# A nanobody against Thermoplasma ribosomal protein eL31

The starting design was a 118-residue nanobody modelled against the strands and loops of large ribosomal subunit protein eL31 from Thermoplasma. All structures and binding changes here were computed from predicted interfaces, not measured.

Target sequence: MADETVAQEVIINVPLRDAKASSRKRRADTAVSILRNFVSKKMKIDKGKIWIDPKVSEKIWERGREHIPSKMSVKVIKLEEGTTEIIMP

Starting design: QVQLVEYGGGSVQAGGYLRLSCVASGSIDSIFFMGWYRQAPGKERELVASILRNGVTDYADSVKGRFTISRDNAKNTVYLQMNSLKPEDTAVYYCAARLAGRVGILYWGQGTQVTVSS

A model of the two together, with the target as the first chain:
Amino acid sequence: MADETVAQEVIINVPLRDAKASSRKRRADTAVSILRNFVSKKMKIDKGKIWIDPKVSEKIWERGREHIPSKMSVKVIKLEEGTTEIIMP
Amino acid sequence: QVQLVEYGGGSVQAGGYLRLSCVASGSIDSIFFMGWYRQAPGKERELVASILRNGVTDYADSVKGRFTISRDNAKNTVYLQMNSLKPEDTAVYYCAARLAGRVGILYWGQGTQVTVSS
């Protein structure tokens, strides 16, 4: 048995340029951390309750770990229990 | 698809304890949330405890300090230890899960009755 339980959703633009300050091998991981932190602060969501869809990570890394976009748009979906999914729009 | 089966319900006197278990099968590798909900007669289902893939737990205020959720990954089982039970805890308890790739969908078990007598 299954139900839909979305409480709210929004598309936001996330700046990722600070990831370029990291070493080339760490830029993609840093970008994912920046994304999580940005959403956590902007929407007042506990970082531990944020799940990032692998397709978002793949988009960050699509040109290799060294070529991080300077910004990206994501869809943030807050579920009724407070867990939050970040997906591509 | 995921299948959830609850065990451990029953009748107990106020002040007693019960331990519920929820066994998951099917597409279990993609589960990122598991929780226990309850529904008393004439009331809406409410979330009482949850555990995320990363281990973060959360509880409803009405059960904080009395209920503990835990997970055994080897058995694909989530537990709810219910201590200091009260008559108002009487309800059908449901296990629930969310899967990656099934945005916004909450899967449910069939439920197990918990009855607390004064």

Residues are numbered sequentially along each chain, not by an antibody scheme. In CDR1, F32 lay against target W51 and E85, and F33 against target E81 and T83. CDR2 covered target G48 and K49, its D58 forming a salt bridge with the lysine. In CDR3, R98 paired with target E81, while G104, L106 and framework W108 made backbone hydrogen bonds with target T5, D3 and M1, respectively. Each design was compared with the parent sequence, meaning the best one up to that point.

## The target's N-terminal segment and the CDR1 aromatics

Carrying L106H in CDR3, the binder was predicted to attach less firmly. The leucine had rested on target T5 and shared a backbone hydrogen bond with target D3. The histidine variant could not be placed reliably, so what became of those contacts was unclear. The parent sequence stayed unchanged.

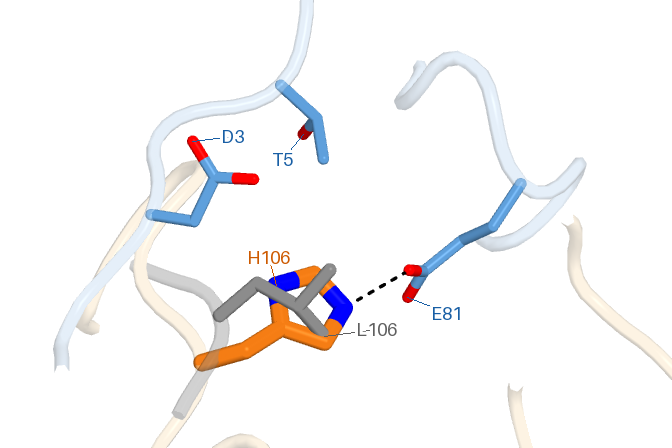
L106H near target D3, T5 and E81, with the old side chain in gray, the new one in orange and target residues in blue. Here and below, any dashes link polar atoms that lie close in one sampled model; some don't hold up in repeat predictions, and the text doesn't count them.

With F33L in CDR1 and Y107F in CDR3, predicted affinity decreased sharply. F33 had contacted target E81 and T83, and Y107 target A2, but the variant gave no dependable binding geometry. One substitution removed an aromatic ring and the other a hydroxyl. Their effects could not be separated, and neither was kept.

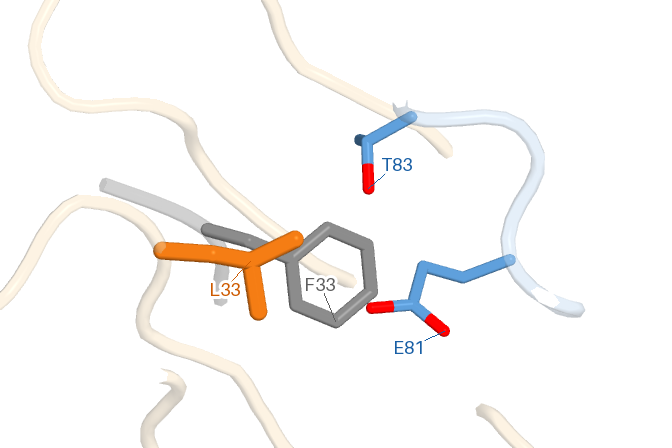
F33L beside target E81 and T83.

For G104H in CDR3, the call was that predicted binding was about flat. Histidine retained glycine's backbone hydrogen bond with target T5 and exchanged a bond to target E85 for one to target E9. Binder R98 gained a salt bridge to target E80 and binder V103 reached target L79, while binder F32 left target E85. These changes may have roughly cancelled, and the parent sequence kept glycine.

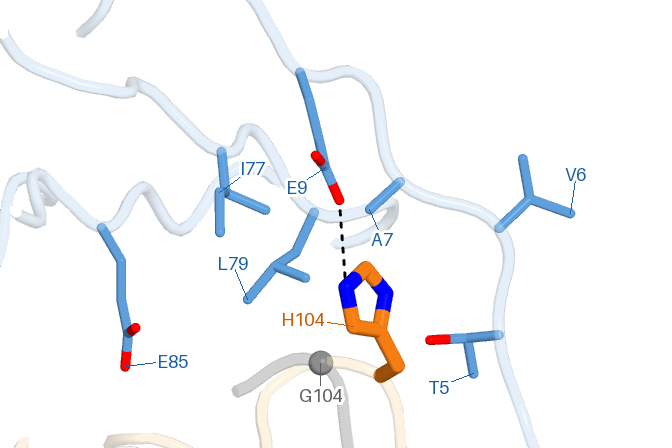
G104H among target T5, E9, L79 and E85.

The F32W variant, in CDR1, was a keeper, predicted to bind better. Phenylalanine had touched target W51 and E85. Tryptophan touched only W51, and the backbone of binder G101 now hydrogen-bonded to E85. The broader indole ring may have suited its aromatic neighbor while leaving the carboxylate to a polar partner. F32W entered the parent sequence.

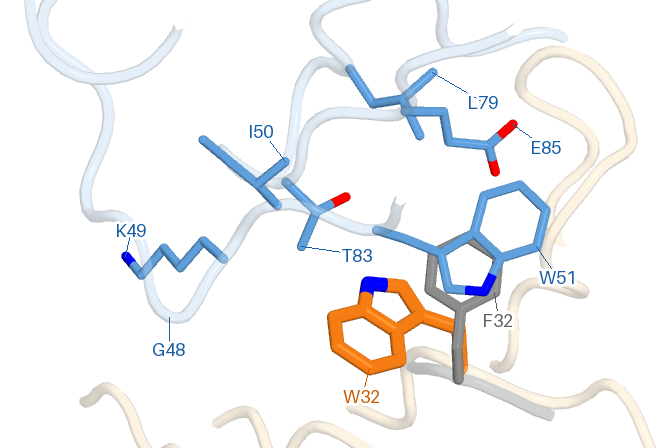
F32W with target K49, W51, T83 and E85.

## CDR3 and its neighbors around target W51, E81 and E85

With R98N in CDR3, the binder was expected to hold the target far less firmly. Arginine had lain against target L79 and formed a salt bridge with target E81, whereas no convincing complex emerged with asparagine. Short and neutral, it probably lacked both the reach and the charge for this acidic patch. R98 stayed.

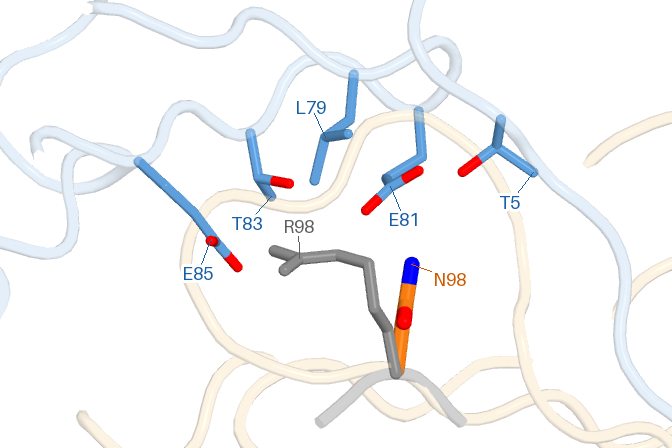
R98N laid onto the earlier design's pose, near target L79, E81, T83 and E85.

With A100G and L106H together in CDR3, computed affinity increased greatly. Alanine had pressed against target W51, while glycine only grazed W51 and E85. H106 gave up leucine's contacts with target D3 and T5, lying instead against target E4 and hydrogen-bonding to target E81. Binder V56, R98 and V103 gained packing against target K49, E81 and L79, respectively, although binder W108 lost its backbone bond with target M1.

L106H alone had been unfavorable in the starting design, so glycine's flexibility may have let the loop put histidine to use. However, A100G was never tested alone and W32 was now present too, so neither substitution could take the credit. Both were carried forward.

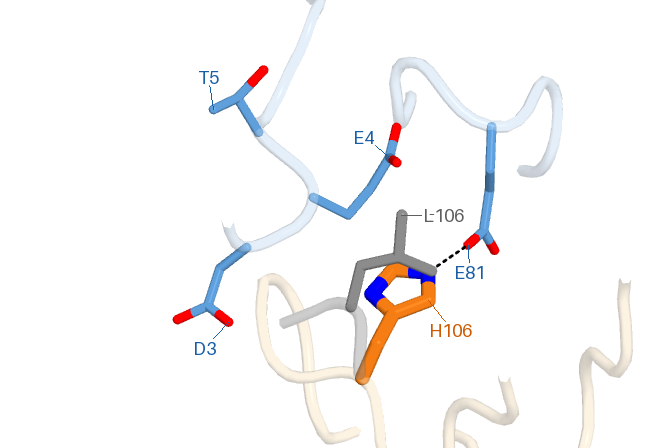
L106H with target D3, E4, T5 and E81.

The call for D58W in CDR2 with G101M in CDR3 was that modelled binding was far down. D58 had formed a salt bridge with target K49, and the G101 backbone had bonded to target E85. The variant's placement was uncertain. Losing the charge pair, crowding the loop, or both could have been responsible, and the pair was discarded.

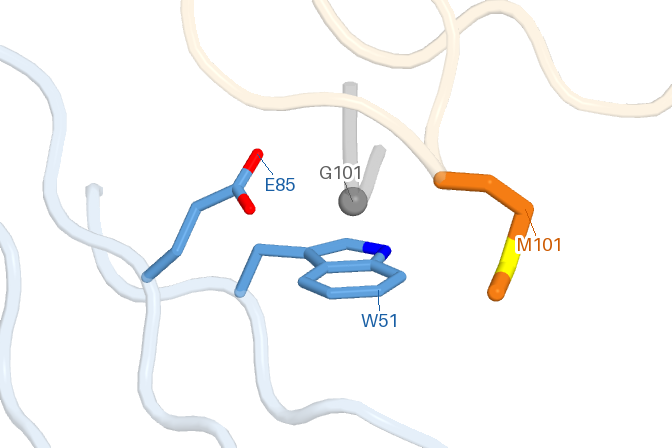
G101M laid onto the earlier design's pose, beside target W51 and E85.

The design combining F33K in CDR1 and V103P in CDR3 was one to drop, predicted to bind much worse. F33 had leaned on target E81, and V103 on the hydrophobic target residues I77 and L79. No trustworthy arrangement was found for the variant. Lysine might in principle pair with glutamate, but it removed the ring, while proline restricted the backbone and removed an amide hydrogen. Either could have done the damage.

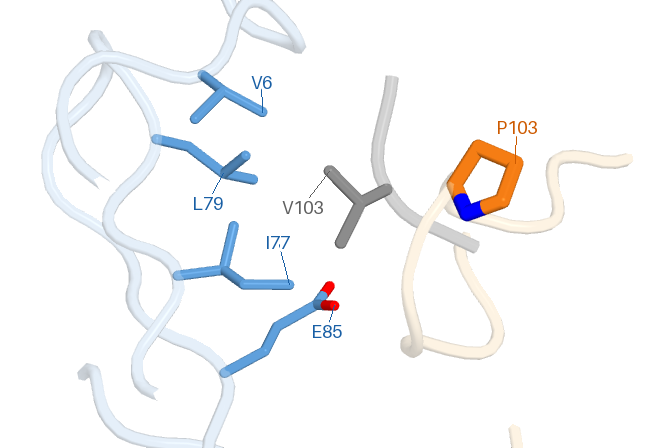
V103P among target V6, I77, L79 and E85.

Carrying F33Y, the binder was predicted to attach less firmly. Tyrosine still met target E81 as phenylalanine had, but binder L47 and R98 lost their packing against that glutamate, and binder D58 its packing against target K49. Accommodating the added hydroxyl may have shifted the surrounding interface. F33 was retained.

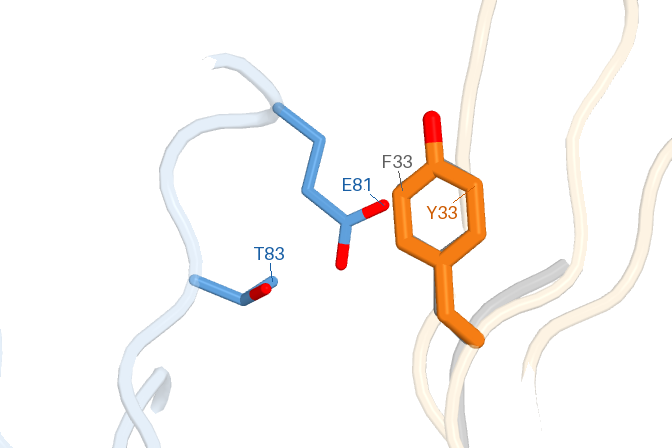
F33Y next to target E81 and T83.

The G101K variant's predicted affinity decreased steeply. Glycine had bonded through its backbone to target E85, and with lysine the complex could not be modelled with confidence. A nearby acid was evidently not enough to make a positive charge useful, perhaps because the loop needed glycine's small size or unusual backbone angles. The substitution was set aside.

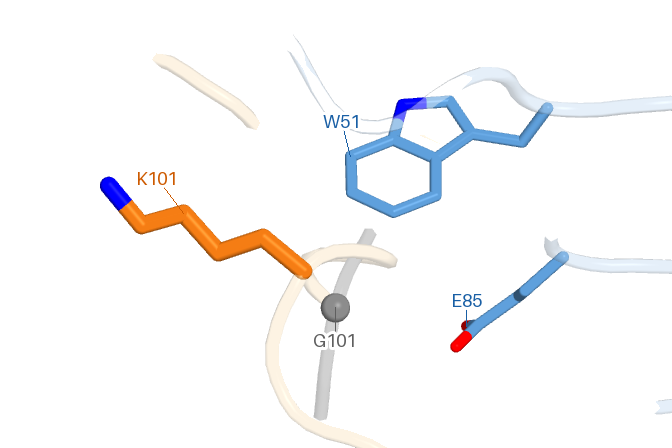
G101K near target W51 and E85.

## CDR2 at target G48 and K49

For L52V in CDR2, the computed call was essentially flat binding. Leucine had packed against target K49 and T83, whereas the shorter valine only brushed target G48 and T83. Binder W32 picked up contact with K49 and binder F33 with T83, which may have compensated. The parent sequence kept leucine.

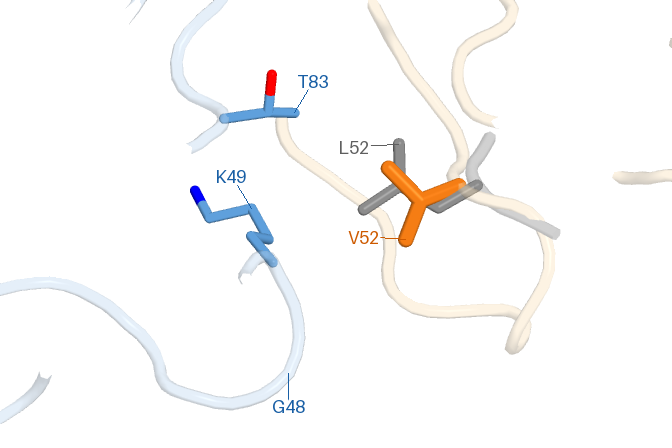
L52V with target G48, K49 and T83.

## CDR3 and CDR1 from target T5 to the acidic patch

G104H, tried on the parent sequence that now held W32, G100 and H106, was a keeper, with better predicted binding. Glycine had only skimmed target D3 and E4, and histidine sat just as lightly against target D3, T5 and V6. The new contacts lay next door: binder V103 gained a backbone hydrogen bond to target T5 and packing against V6, and binder H106 settled against T5. Histidine may therefore have helped by shaping the loop. A substitution that had been neutral in the starting design was now carried forward.

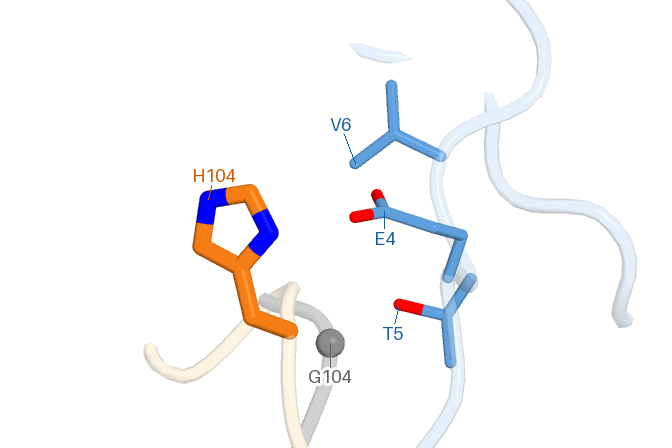
G104H alongside target E4, T5 and V6.

With F33H in CDR1, the binder was expected to attach far less firmly. The ring remained against target E81, but binder R98 lost its packing there, binder D58 its packing against target K49, and binder V103 its hydrogen bond to target T5. As with tyrosine, a more polar ring seemed to unsettle other parts of the interface. Phenylalanine stayed.

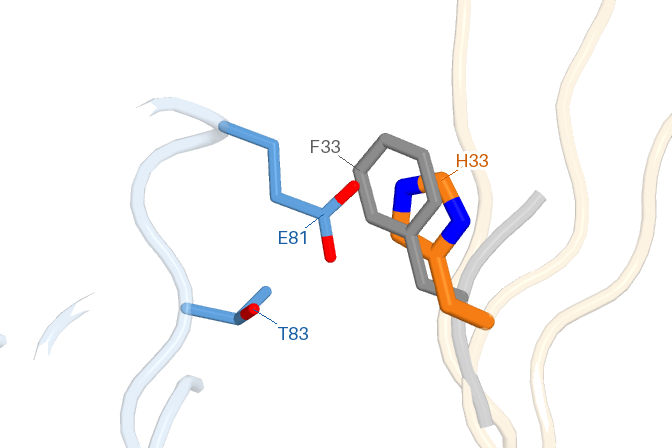
F33H beside target E81 and T83.

The G101S variant's modelled affinity decreased greatly, and it was not kept. Serine lost the backbone hydrogen bond to target E85 and made only glancing contact with target W51 and E85. Binder H104 gained packing against target I77 and L79, but binder V103 lost its bond to target T5 and its contact with V6, and binder L47 left target E81. That even a small side chain was so costly suggested a need for glycine itself.

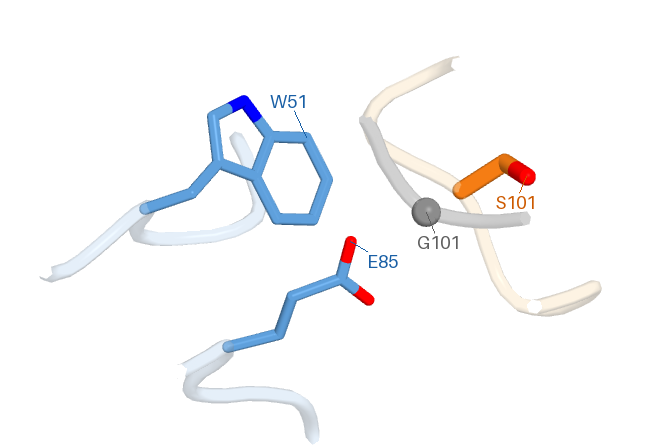
G101S with target W51 and E85.

The call for G100P was that predicted binding was down. Proline packed against target W51, which glycine had hardly reached, while binder V103 lost contact with target V6. Loop freedom may have mattered more than direct packing here, a reading consistent with the earlier design that replaced alanine. G100 remained.

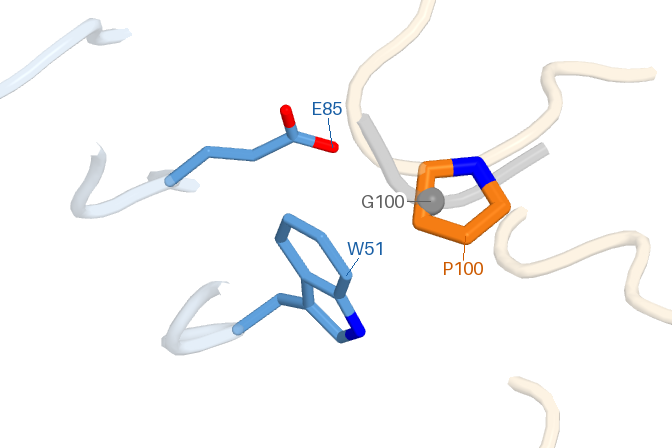
G100P near target W51 and E85.

The R98Y variant was one to drop, computed to bind far worse. In this parent sequence, arginine packed against target L79 and E81, formed salt bridges with E81 and E85, and hydrogen-bonded to T83. Tyrosine yielded no reliable placement. Neither a small nor a large neutral residue had replaced arginine, pointing to a need for positive charge on a long, flexible side chain.

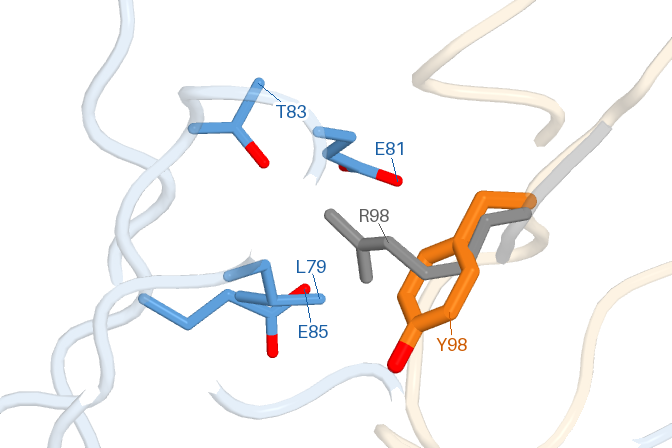
R98Y laid onto the earlier design's pose, among target L79, E81, T83 and E85.

## The whole interface

The best design carried F32W, A100G, G104H and L106H. It was predicted to bind far better than the starting design, and its interface was modelled with confidence.

Final design: QVQLVEYGGGSVQAGGYLRLSCVASGSIDSIWFMGWYRQAPGKERELVASILRNGVTDYADSVKGRFTISRDNAKNTVYLQMNSLKPEDTAVYYCAARLGGRVHIHYWGQGTQVTVSS

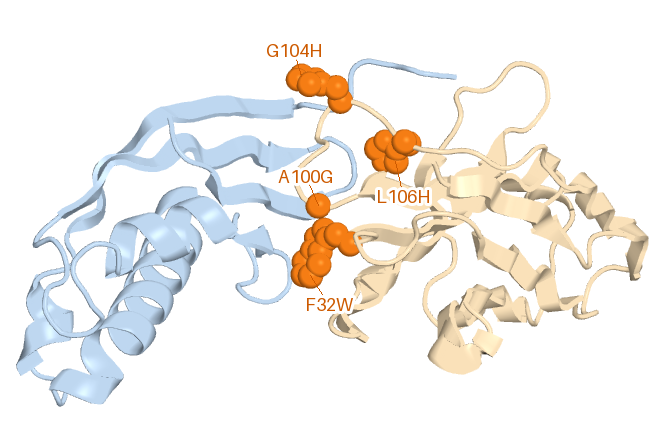
The whole final complex, with the target in pale blue, the binder in pale orange and the side chains that differ from the start as orange spheres.

The predictions favored a binder that met the acidic patch at target E81 and E85 with arginine at 98, supported by hydrogen bonds from H106 and the G101 backbone. Around that center, they favored tryptophan at 32 against target W51 and phenylalanine at 33 against target E81. The best design also kept hydrophobic V103 on target V6, I77 and L79, and acidic D58 opposite target K49, though neither position was varied alone. Binder position 52 accepted either leucine or valine.

In CDR3, the predictions favored a combination: glycine at 100 with histidine at 106, and histidine at 104 once the other substitutions were in place. They argued against neutral replacements for R98, side chains at 101, proline at 100 and more polar rings at 33, even where the new residue still touched the target.